# Predicting the effect of paired changes in a nanobody against a HicB family antitoxin

The target is the type II toxin-antitoxin system HicB family antitoxin from Desulfofustis sp. PB-SRB1; the sequence shown may be one domain of it.

Target sequence: MERFINIHVEKLPEGVYLATSDDVPGLVAQGRTVTETMEIARDVARKLLEAQAERRTSPSLQIVGDAFDCALVVGG

Starting nanobody: QVQLQESGGGLVQPGGSLRLSCAASGSFLSNRLAGWYRQPPGKQREWVATINPFDIKTYADSVKGRFAISRDNAKNTVYLQMNDLKPEDTAVYYCNATQGRRRSWGQGTQVTVSS

A model of the two together, with the target as the first chain:
């Protein structure tokens, strides 16, 4: 079942991007672009959430409904 | 808090190799984003390579194909194998560990590539 998470992305002084999330404890991802960073963050989040489900420690996340609006980062 | 100590720097001729090590203490690297950065003489610190807890590795374009990052969780250590070294690789190399927004740094190890 697909769920939403919120990601915080910041540009580091060394010119790479760091993604973290309050919704997924332990999520940390870094990449050369925002797009690469978000791709890595999604993969890391999937793995962390799968591990949490196996331990029955799943966070309460909003389930993707039948209709929604979202922002998309494009370019690069 | 994690404490980091780099080693393995030195003077090497162009085309040579070095392996840098970063030993961690006080906490584990296995659940952190670990990486290498470098500061060339008179320049800003720049990113070199990163490895995450799931072994996803990323490299700066300038080192891709010549450098390899790896981790040994049993030794709580991250490595940077540097091959085909060039004068432009001359820098102080820093180990970094990141958990959430907290970034921890080592003291650095000097690498000098000179003929």
């Amino acid at each position: 079942m697909e769920r939403f998470i919120n990601i915080h992305v910041e540009k580091l002084p060394e010119g790479v991007y760091l993604a973290t999330s309050d919704d997924v404890p332990g999520l940390v991802a870094q990449g050369r672009t925002v797009t690469e960073t978000m791709e890595i963050a999604r993969d890391v989040a999937r793995k962390l959430l799968e591990a949490q489900a196996e331990r029955r420690t799943s966070p309460s996340l909003q389930i993707v409904g039948d209709a929604f609006d979202c922002a998309l980062v494009v370019g690069g | 808090q994690v404490q980091l100590q780099e080693s393995g720097g030195g003077l090497v001729q162009p085309g040579g190799s070095l392996r840098l090590s970063c030993a961690a203490s006080g906490s584990f690297l296995s659940n952190r984003l670990a990486g290498w950065y470098r500061q060339p003489p008179g320049k800003q610190r720049e990113w070199v390579a990163t490895i995450n807890p799931f072994d996803i590795k990323t490299y700066a374009d300038s080192v891709k194909g010549r450098f390899a990052i790896s981790r040994d969780n049993a030794k709580n250590t991250v490595y940077l194998q540097m091959n085909d070294l060039k004068p432009e690789d001359t820098a102080v190399y820093y180990c970094n560990a990141t958990q959430g927004r907290r970034r921890s740094w080592g003291q650095g190890t000097q690498v000098t590539v000179s003929s």

All structures and binding outcomes here come from a computer model's judgement of the interface, not from laboratory measurement.

1. Taking the starting design as the baseline, what happens when F54L in CDR2 and R101K in CDR3 are made together? The pair brings a large predicted loss, so the baseline stays. F54 packs against the target's V44, K47 and L48, and L54 loses L48. R101 contacts the target's H8 and hydrogen-bonds to it; K101 keeps only the contact. Less aromatic surface and a lost hydrogen bond may both matter, but the pair can't separate them.

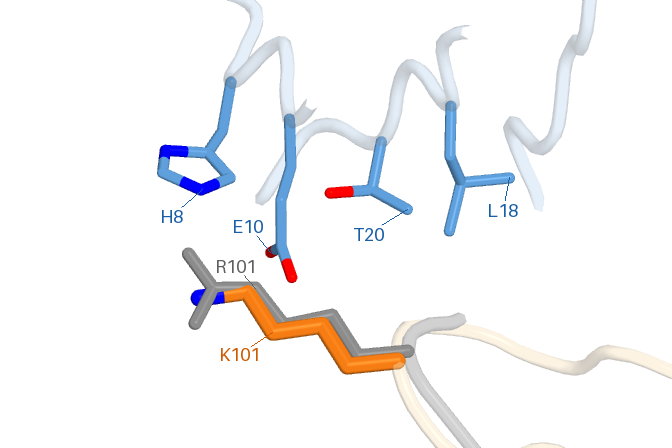
R101K, with the old side chain in gray, the new one in orange and the target's H8, E10, L18 and T20 in blue. Only one of the repeated predictions is pictured each time, with dashes for its possible hydrogen bonds; the description keeps to bonds found in a majority of the models.

2. What do I56F and T58N, both in CDR2, do to the baseline? Together they outperform it in silico, and both are carried forward. I56 only grazes the target's I40, D43 and K47, whereas F56 packs firmly on I40. T58 has slight contact with Q30 and I40; N58 hydrogen-bonds to the target's R32. A larger nonpolar ring and a more polar side chain plausibly help, even though T50 loses its hydrogen bond to Q30 and F54 its contact with V44.

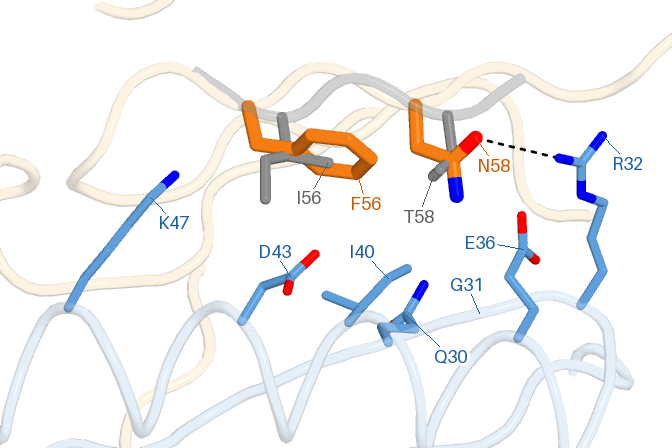
I56F and T58N beside the target's Q30, R32, E36, I40 and K47.

3. Can CDR2 take smaller side chains, through N52S and N58G? By the model, this version is much less likely to bind, and the baseline is kept. N52 merely brushes the target's V44, while N58 hydrogen-bonds to R32. The model can't place the altered binder reliably, so its new contacts are unknown. Glycine has no side chain with which to replace N58's hydrogen bond, a likely part of the loss.

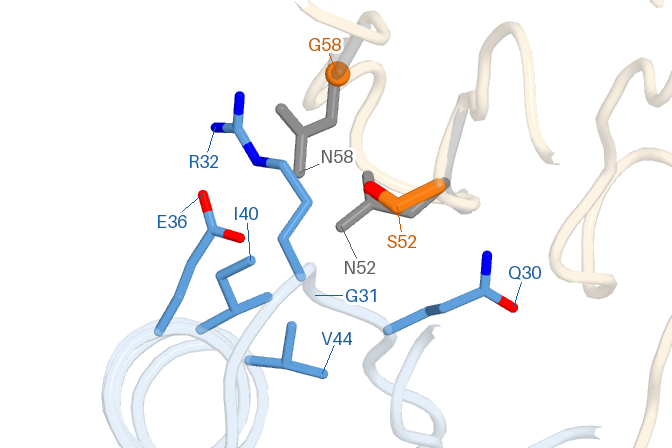
N52S and N58G, laid onto the earlier design's pose, near the target's Q30, R32, I40 and V44.

4. How does the baseline respond to N58K in CDR2 with R103M in CDR3? The predicted effect is strongly negative, and neither change is kept. N58 hydrogen-bonds to the target's R32; R103 packs on L12 and forms a salt bridge with E14. No dependable placement emerges for the new pair. K58 would bring positive charge near R32, and M103 can't form a salt bridge, so either change could contribute.

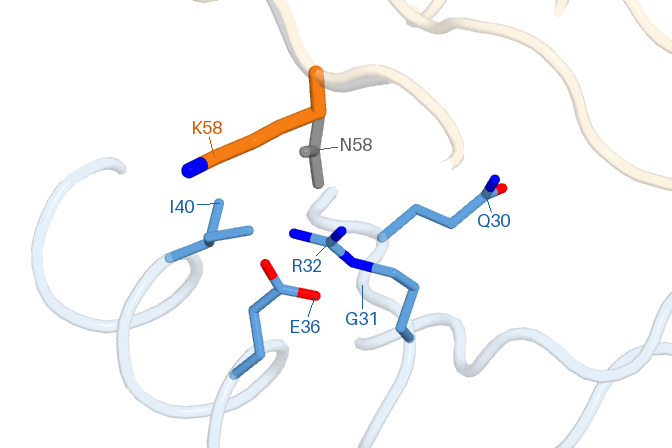
N58K, laid onto the earlier design's pose, near the target's Q30, R32, E36 and I40.

5. What follows from N52Q and F56Y, two changes within CDR2? The prediction is essentially level with the baseline, which stays in place. Q52 gains contacts with the target's A29, Q30 and I40, and its side chain hydrogen-bonds to the backbone of Q30. Y56 gives up I40 for D43, V44 and K47. L33, T50 and P53 also pick up contacts. Why this longer list brings no predicted gain is not clear from the contacts.

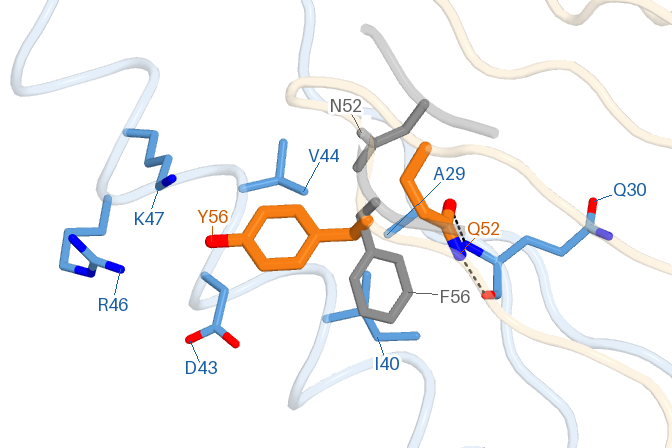
N52Q and F56Y beside the target's A29, Q30, I40, D43, V44 and K47.

6. Do P53R and K57T, again in CDR2, alter predicted binding? This version is predicted to bind more tightly, and it becomes the new baseline. P53 has no lasting contact with the target, but R53 packs on L48. Residue 57 has none before or after. F54 also regains V44. Arginine's longer side chain offers more surface for contact, a plausible source of the gain, though K57T is not tested separately.

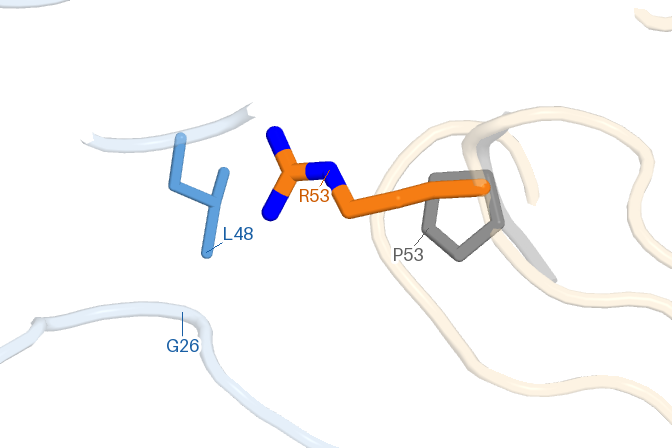
P53R beside the target's G26 and L48.

7. Would aromatic side chains serve at both sites if F54Y in CDR2 is joined to R101F in CDR3? The pair underperforms the baseline in silico by a wide margin and is dropped. F54 packs on the target's V44, K47 and L48, and R101 on H8. The modelled complex is too uncertain to show what replaces them. Y54 adds a polar hydroxyl and F101 removes a positive charge; either might be poorly tolerated.

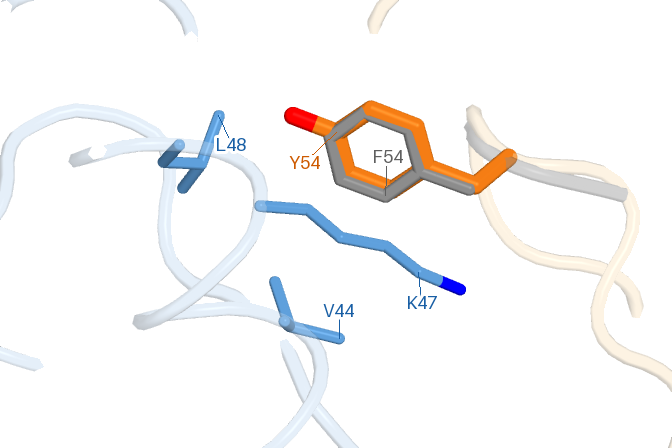
F54Y, laid onto the earlier design's pose, near the target's V44, K47 and L48.

8. What if CDR3 receives T98L and R103K? A large predicted loss results, leaving the baseline as it was. T98 packs on the target's L18 and V28, while R103 contacts L12 and pairs with E14. The model gives no trustworthy arrangement for the replacements. Lysine keeps the positive charge, so charge alone does not appear to rescue this pair; the bulkier L98 may also fit badly.

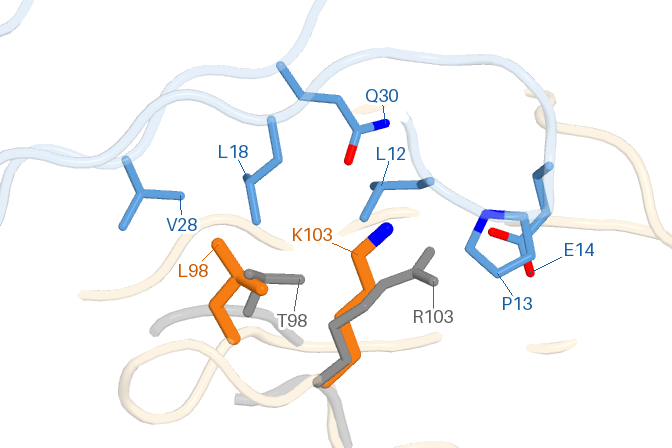
T98L and R103K, laid onto the earlier design's pose, near the target's L12, E14, L18 and V28.

9. What is the effect of F28S in CDR1 together with Q99E in CDR3? The predicted effect is positive, and both changes enter the baseline. Residue 28 has no steady contact with the target in either form, and residue 99 touches V28 only lightly before and after. The contacts therefore don't explain the gain, nor can it be assigned to one change.

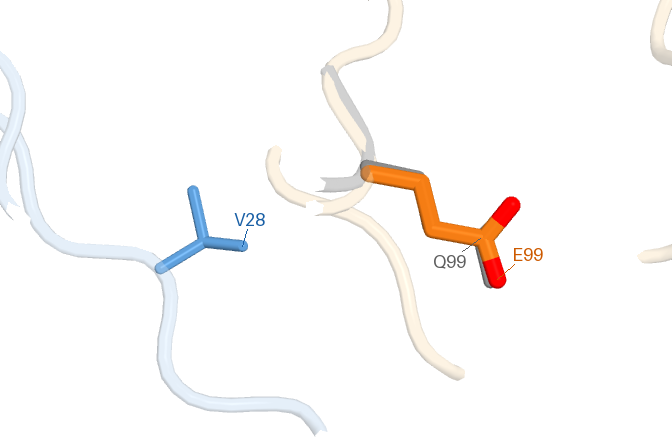
Q99E beside the target's V28.

10. Can L33Q in CDR1 be combined with E99F in CDR3? By the model, the result is far less likely to bind than the baseline, which remains. L33 packs on the target's V28 and Q30; E99 has only a faint contact with V28. The new contacts can't be read with confidence. Q33 puts a polar group where a nonpolar one met V28, which may be costly, but E99F could share the blame.

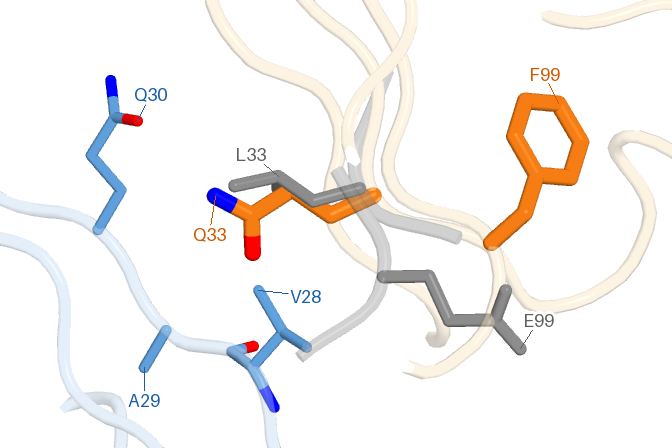
L33Q and E99F, laid onto the earlier design's pose, near the target's V28, A29 and Q30.

11. How do R53M and F54L fare side by side in CDR2? They are predicted to bind much more weakly, and the baseline holds. M53 keeps R53's contact with the target's L48 and adds V44. L54, however, retains V44 and K47 but not the L48 contact made by F54. The smaller, non-aromatic side chain at 54 may outweigh M53's extra contact.

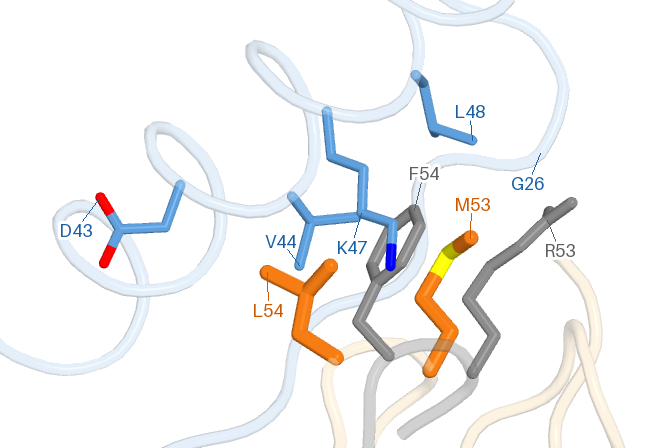
R53M and F54L beside the target's G26, V44, K47 and L48.

12. What does a large aromatic do at position 58, with N58Y in CDR2 beside R103K in CDR3? Predicted binding falls far below the baseline, so both changes are discarded. In this baseline N58 lightly touches the target's Q30, G31, R32, E36 and I40, while R103 packs on L12 and pairs with E14. The new pose is unreliable. Tyrosine's bulk may crowd this site, but R103K clouds the reading.

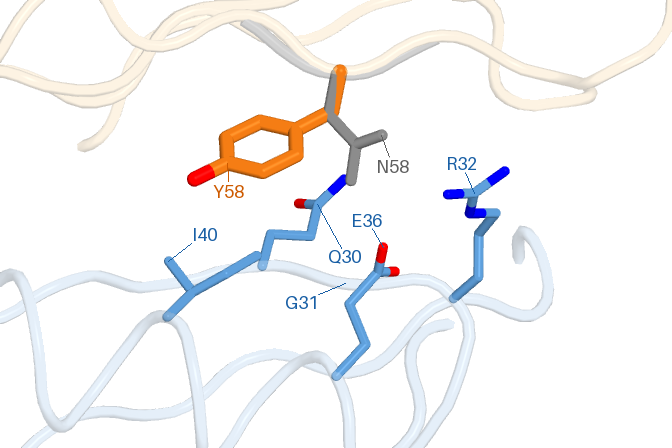
N58Y, laid onto the earlier design's pose, near the target's Q30, R32, E36 and I40.

13. Does trading ring for aliphatic at F56V in CDR2, while adding a ring at G100Y in CDR3, shift the balance? There is no meaningful predicted change, and the baseline stands. V56 loses F56's packing on the target's I40 and only skims D43 and K47. Y100 packs on T20 and hydrogen-bonds to D22, where G100 had slight contacts. The gains and losses may offset each other.

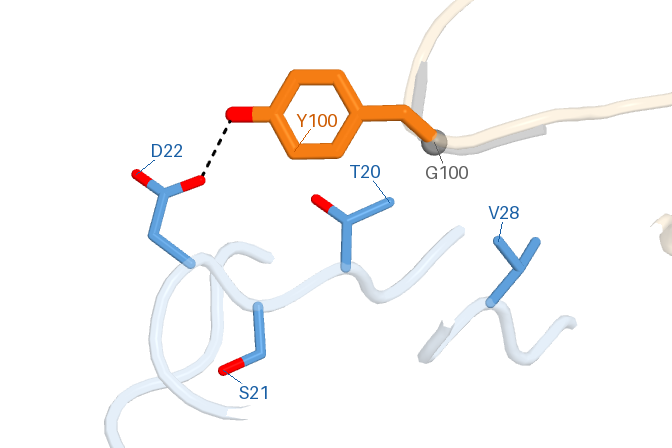
G100Y beside the target's T20, D22 and V28.

14. What happens when N58Y in CDR2 is paired with G100L in CDR3? The model predicts a large loss, and the baseline is unchanged. Y58 now packs on the target's I40, where N58 had only light contacts. L100 touches L18, T20 and V28 as weakly as G100 did. The contacts show no clear cause; bulk at either position is a possible one.

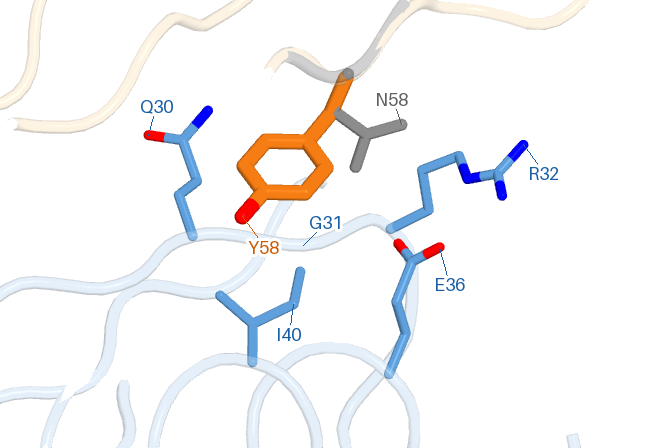
N58Y beside the target's Q30, R32, E36 and I40.

15. Is a flexible nonpolar side chain enough at position 54, when F54M in CDR2 accompanies G100N in CDR3? This pair is predicted to bind more weakly, a plain loss, and is not adopted. M54 keeps the target's K47 and L48 but loses V44. N100 makes the same faint contacts as G100. R53 gains a hydrogen bond to the backbone of G26, which evidently doesn't compensate. Losing the aromatic ring is a likely factor.

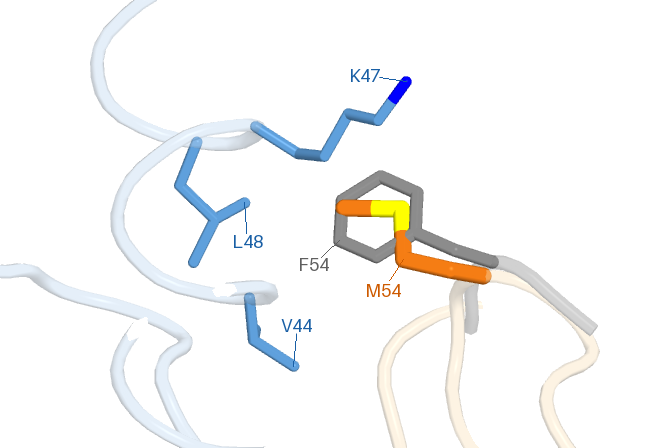
F54M beside the target's V44, K47 and L48.

16. Can CDR3 do without two of its arginines, through R101Y and R103M? The predicted effect is strongly negative, so the baseline keeps both. R101 packs on the target's H8; R103 packs on L12 and forms a salt bridge with E14. No firm contacts can be assigned to the replacements. Both remove positive charge, and M103 can't maintain the E14 salt bridge, a probable cost.

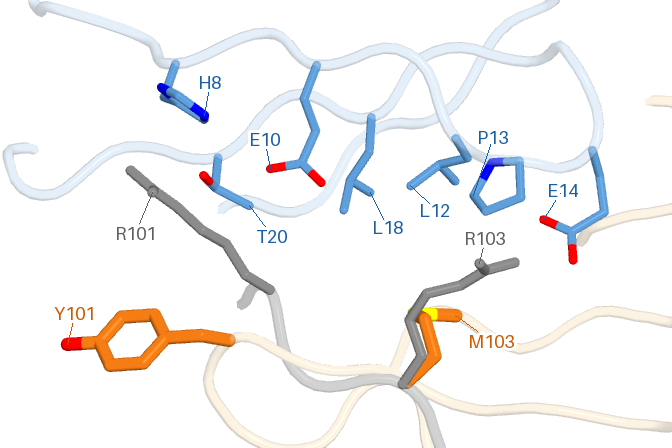
R101Y and R103M, laid onto the earlier design's pose, near the target's H8, L12, E14 and T20.

17. What comes of T50D in CDR2 with R101F in CDR3? The combination falls well short of the baseline in silico and goes no further. T50 makes slight contact with the target's Q30, and R101 packs on H8. The model doesn't settle on a credible complex. D50 introduces a negative charge while F101 removes a positive one, so a disturbed charge balance is possible.

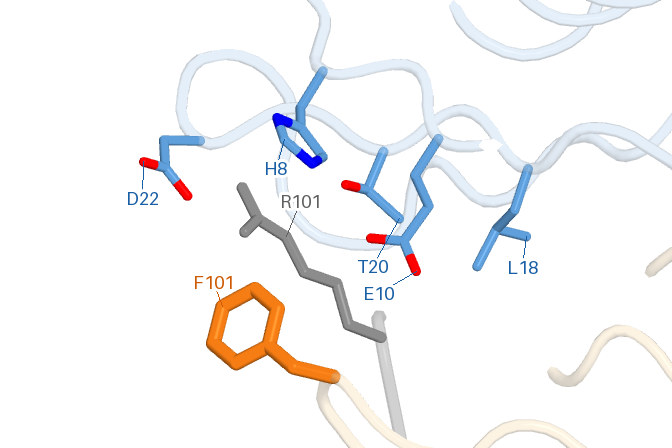
R101F, laid onto the earlier design's pose, near the target's H8, E10, L18 and T20.

18. How does the baseline cope with R53I in CDR2 and T98G in CDR3? It is much less likely to bind, by the model, and the changes are rejected. R53 packs on the target's L48, and T98 on L18 and V28. What the new residues touch remains uncertain. Glycine removes T98's side chain, and with it probably some packing; the share due to R53I is unknown.

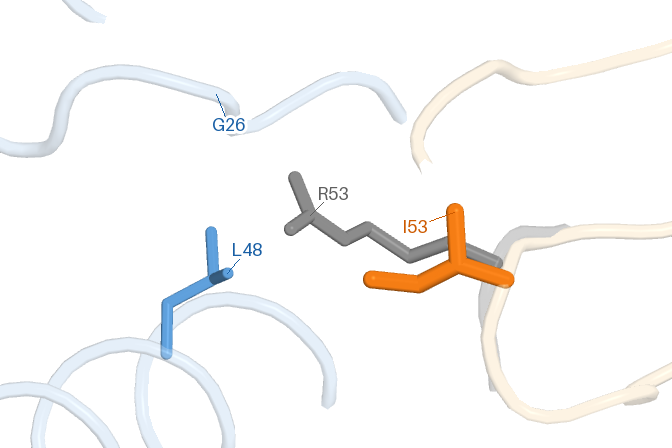
R53I, laid onto the earlier design's pose, near the target's G26 and L48.

19. What is the result of F54Y in CDR2 with R103L in CDR3? A large predicted loss again leaves the baseline in place. F54 packs on the target's V44, K47 and L48, while R103 contacts L12 and pairs with E14. The replacements have no reliable modelled position. L103 can't form a salt bridge, and Y54 adds polarity beside largely nonpolar neighbours; both may count against the pair.

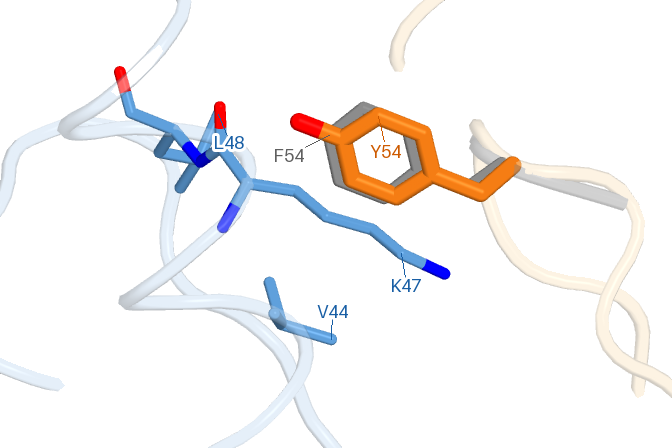
F54Y, laid onto the earlier design's pose, near the target's V44, K47 and L48.

The overall best is therefore the baseline set in trial 9, carrying F28S, P53R, I56F, K57T, T58N and Q99E. It is predicted to bind far more tightly than the starting design.

Final nanobody: QVQLQESGGGLVQPGGSLRLSCAASGSSLSNRLAGWYRQPPGKQREWVATINRFDFTNYADSVKGRFAISRDNAKNTVYLQMNDLKPEDTAVYYCNATEGRRRSWGQGTQVTVSS

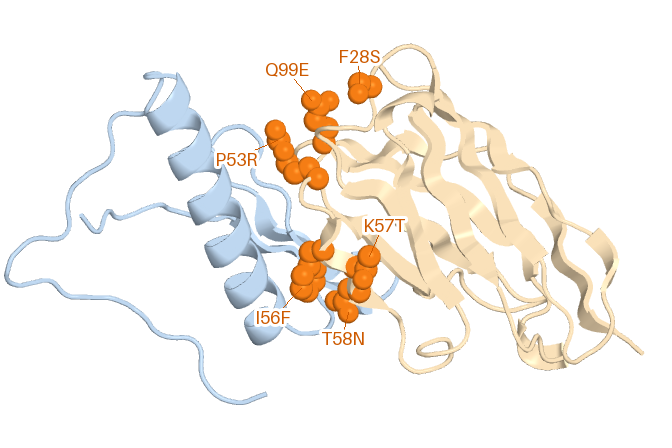
The whole final complex, with the target in pale blue, the binder in pale orange and the side chains that differ from the start as orange spheres.

What does this target want from a binder? The predictions favor a nonpolar aromatic at binder position 54, facing the target's V44, K47 and L48: F54 is kept over leucine, methionine and tyrosine, though always in paired trials. They also favor arginine at 103, near L12 and E14. Lysine, methionine and leucine there all appear in losing pairs, so positive charge alone may not suffice. Arginine at 101, by H8, follows the same pattern.

Around these, L33 supplies nonpolar contact near V28, T98 a modest side chain between L18 and V28, and R53 reach towards L48. At 58, asparagine is the safest choice seen; glycine, lysine and tyrosine all come in losing pairs. Position 56 is more forgiving: phenylalanine arrives with a gain, while tyrosine and valine accompany level results. The framework residues R45 and D61, which form salt bridges with the target's E14 and R32, are untested and sensible to keep.

The predictions advise against shrinking or adding polarity at 54, replacing the arginines at 101 and 103, and counting contacts as proof of improvement. Since every trial joins two changes, single changes would be the way to test each lesson.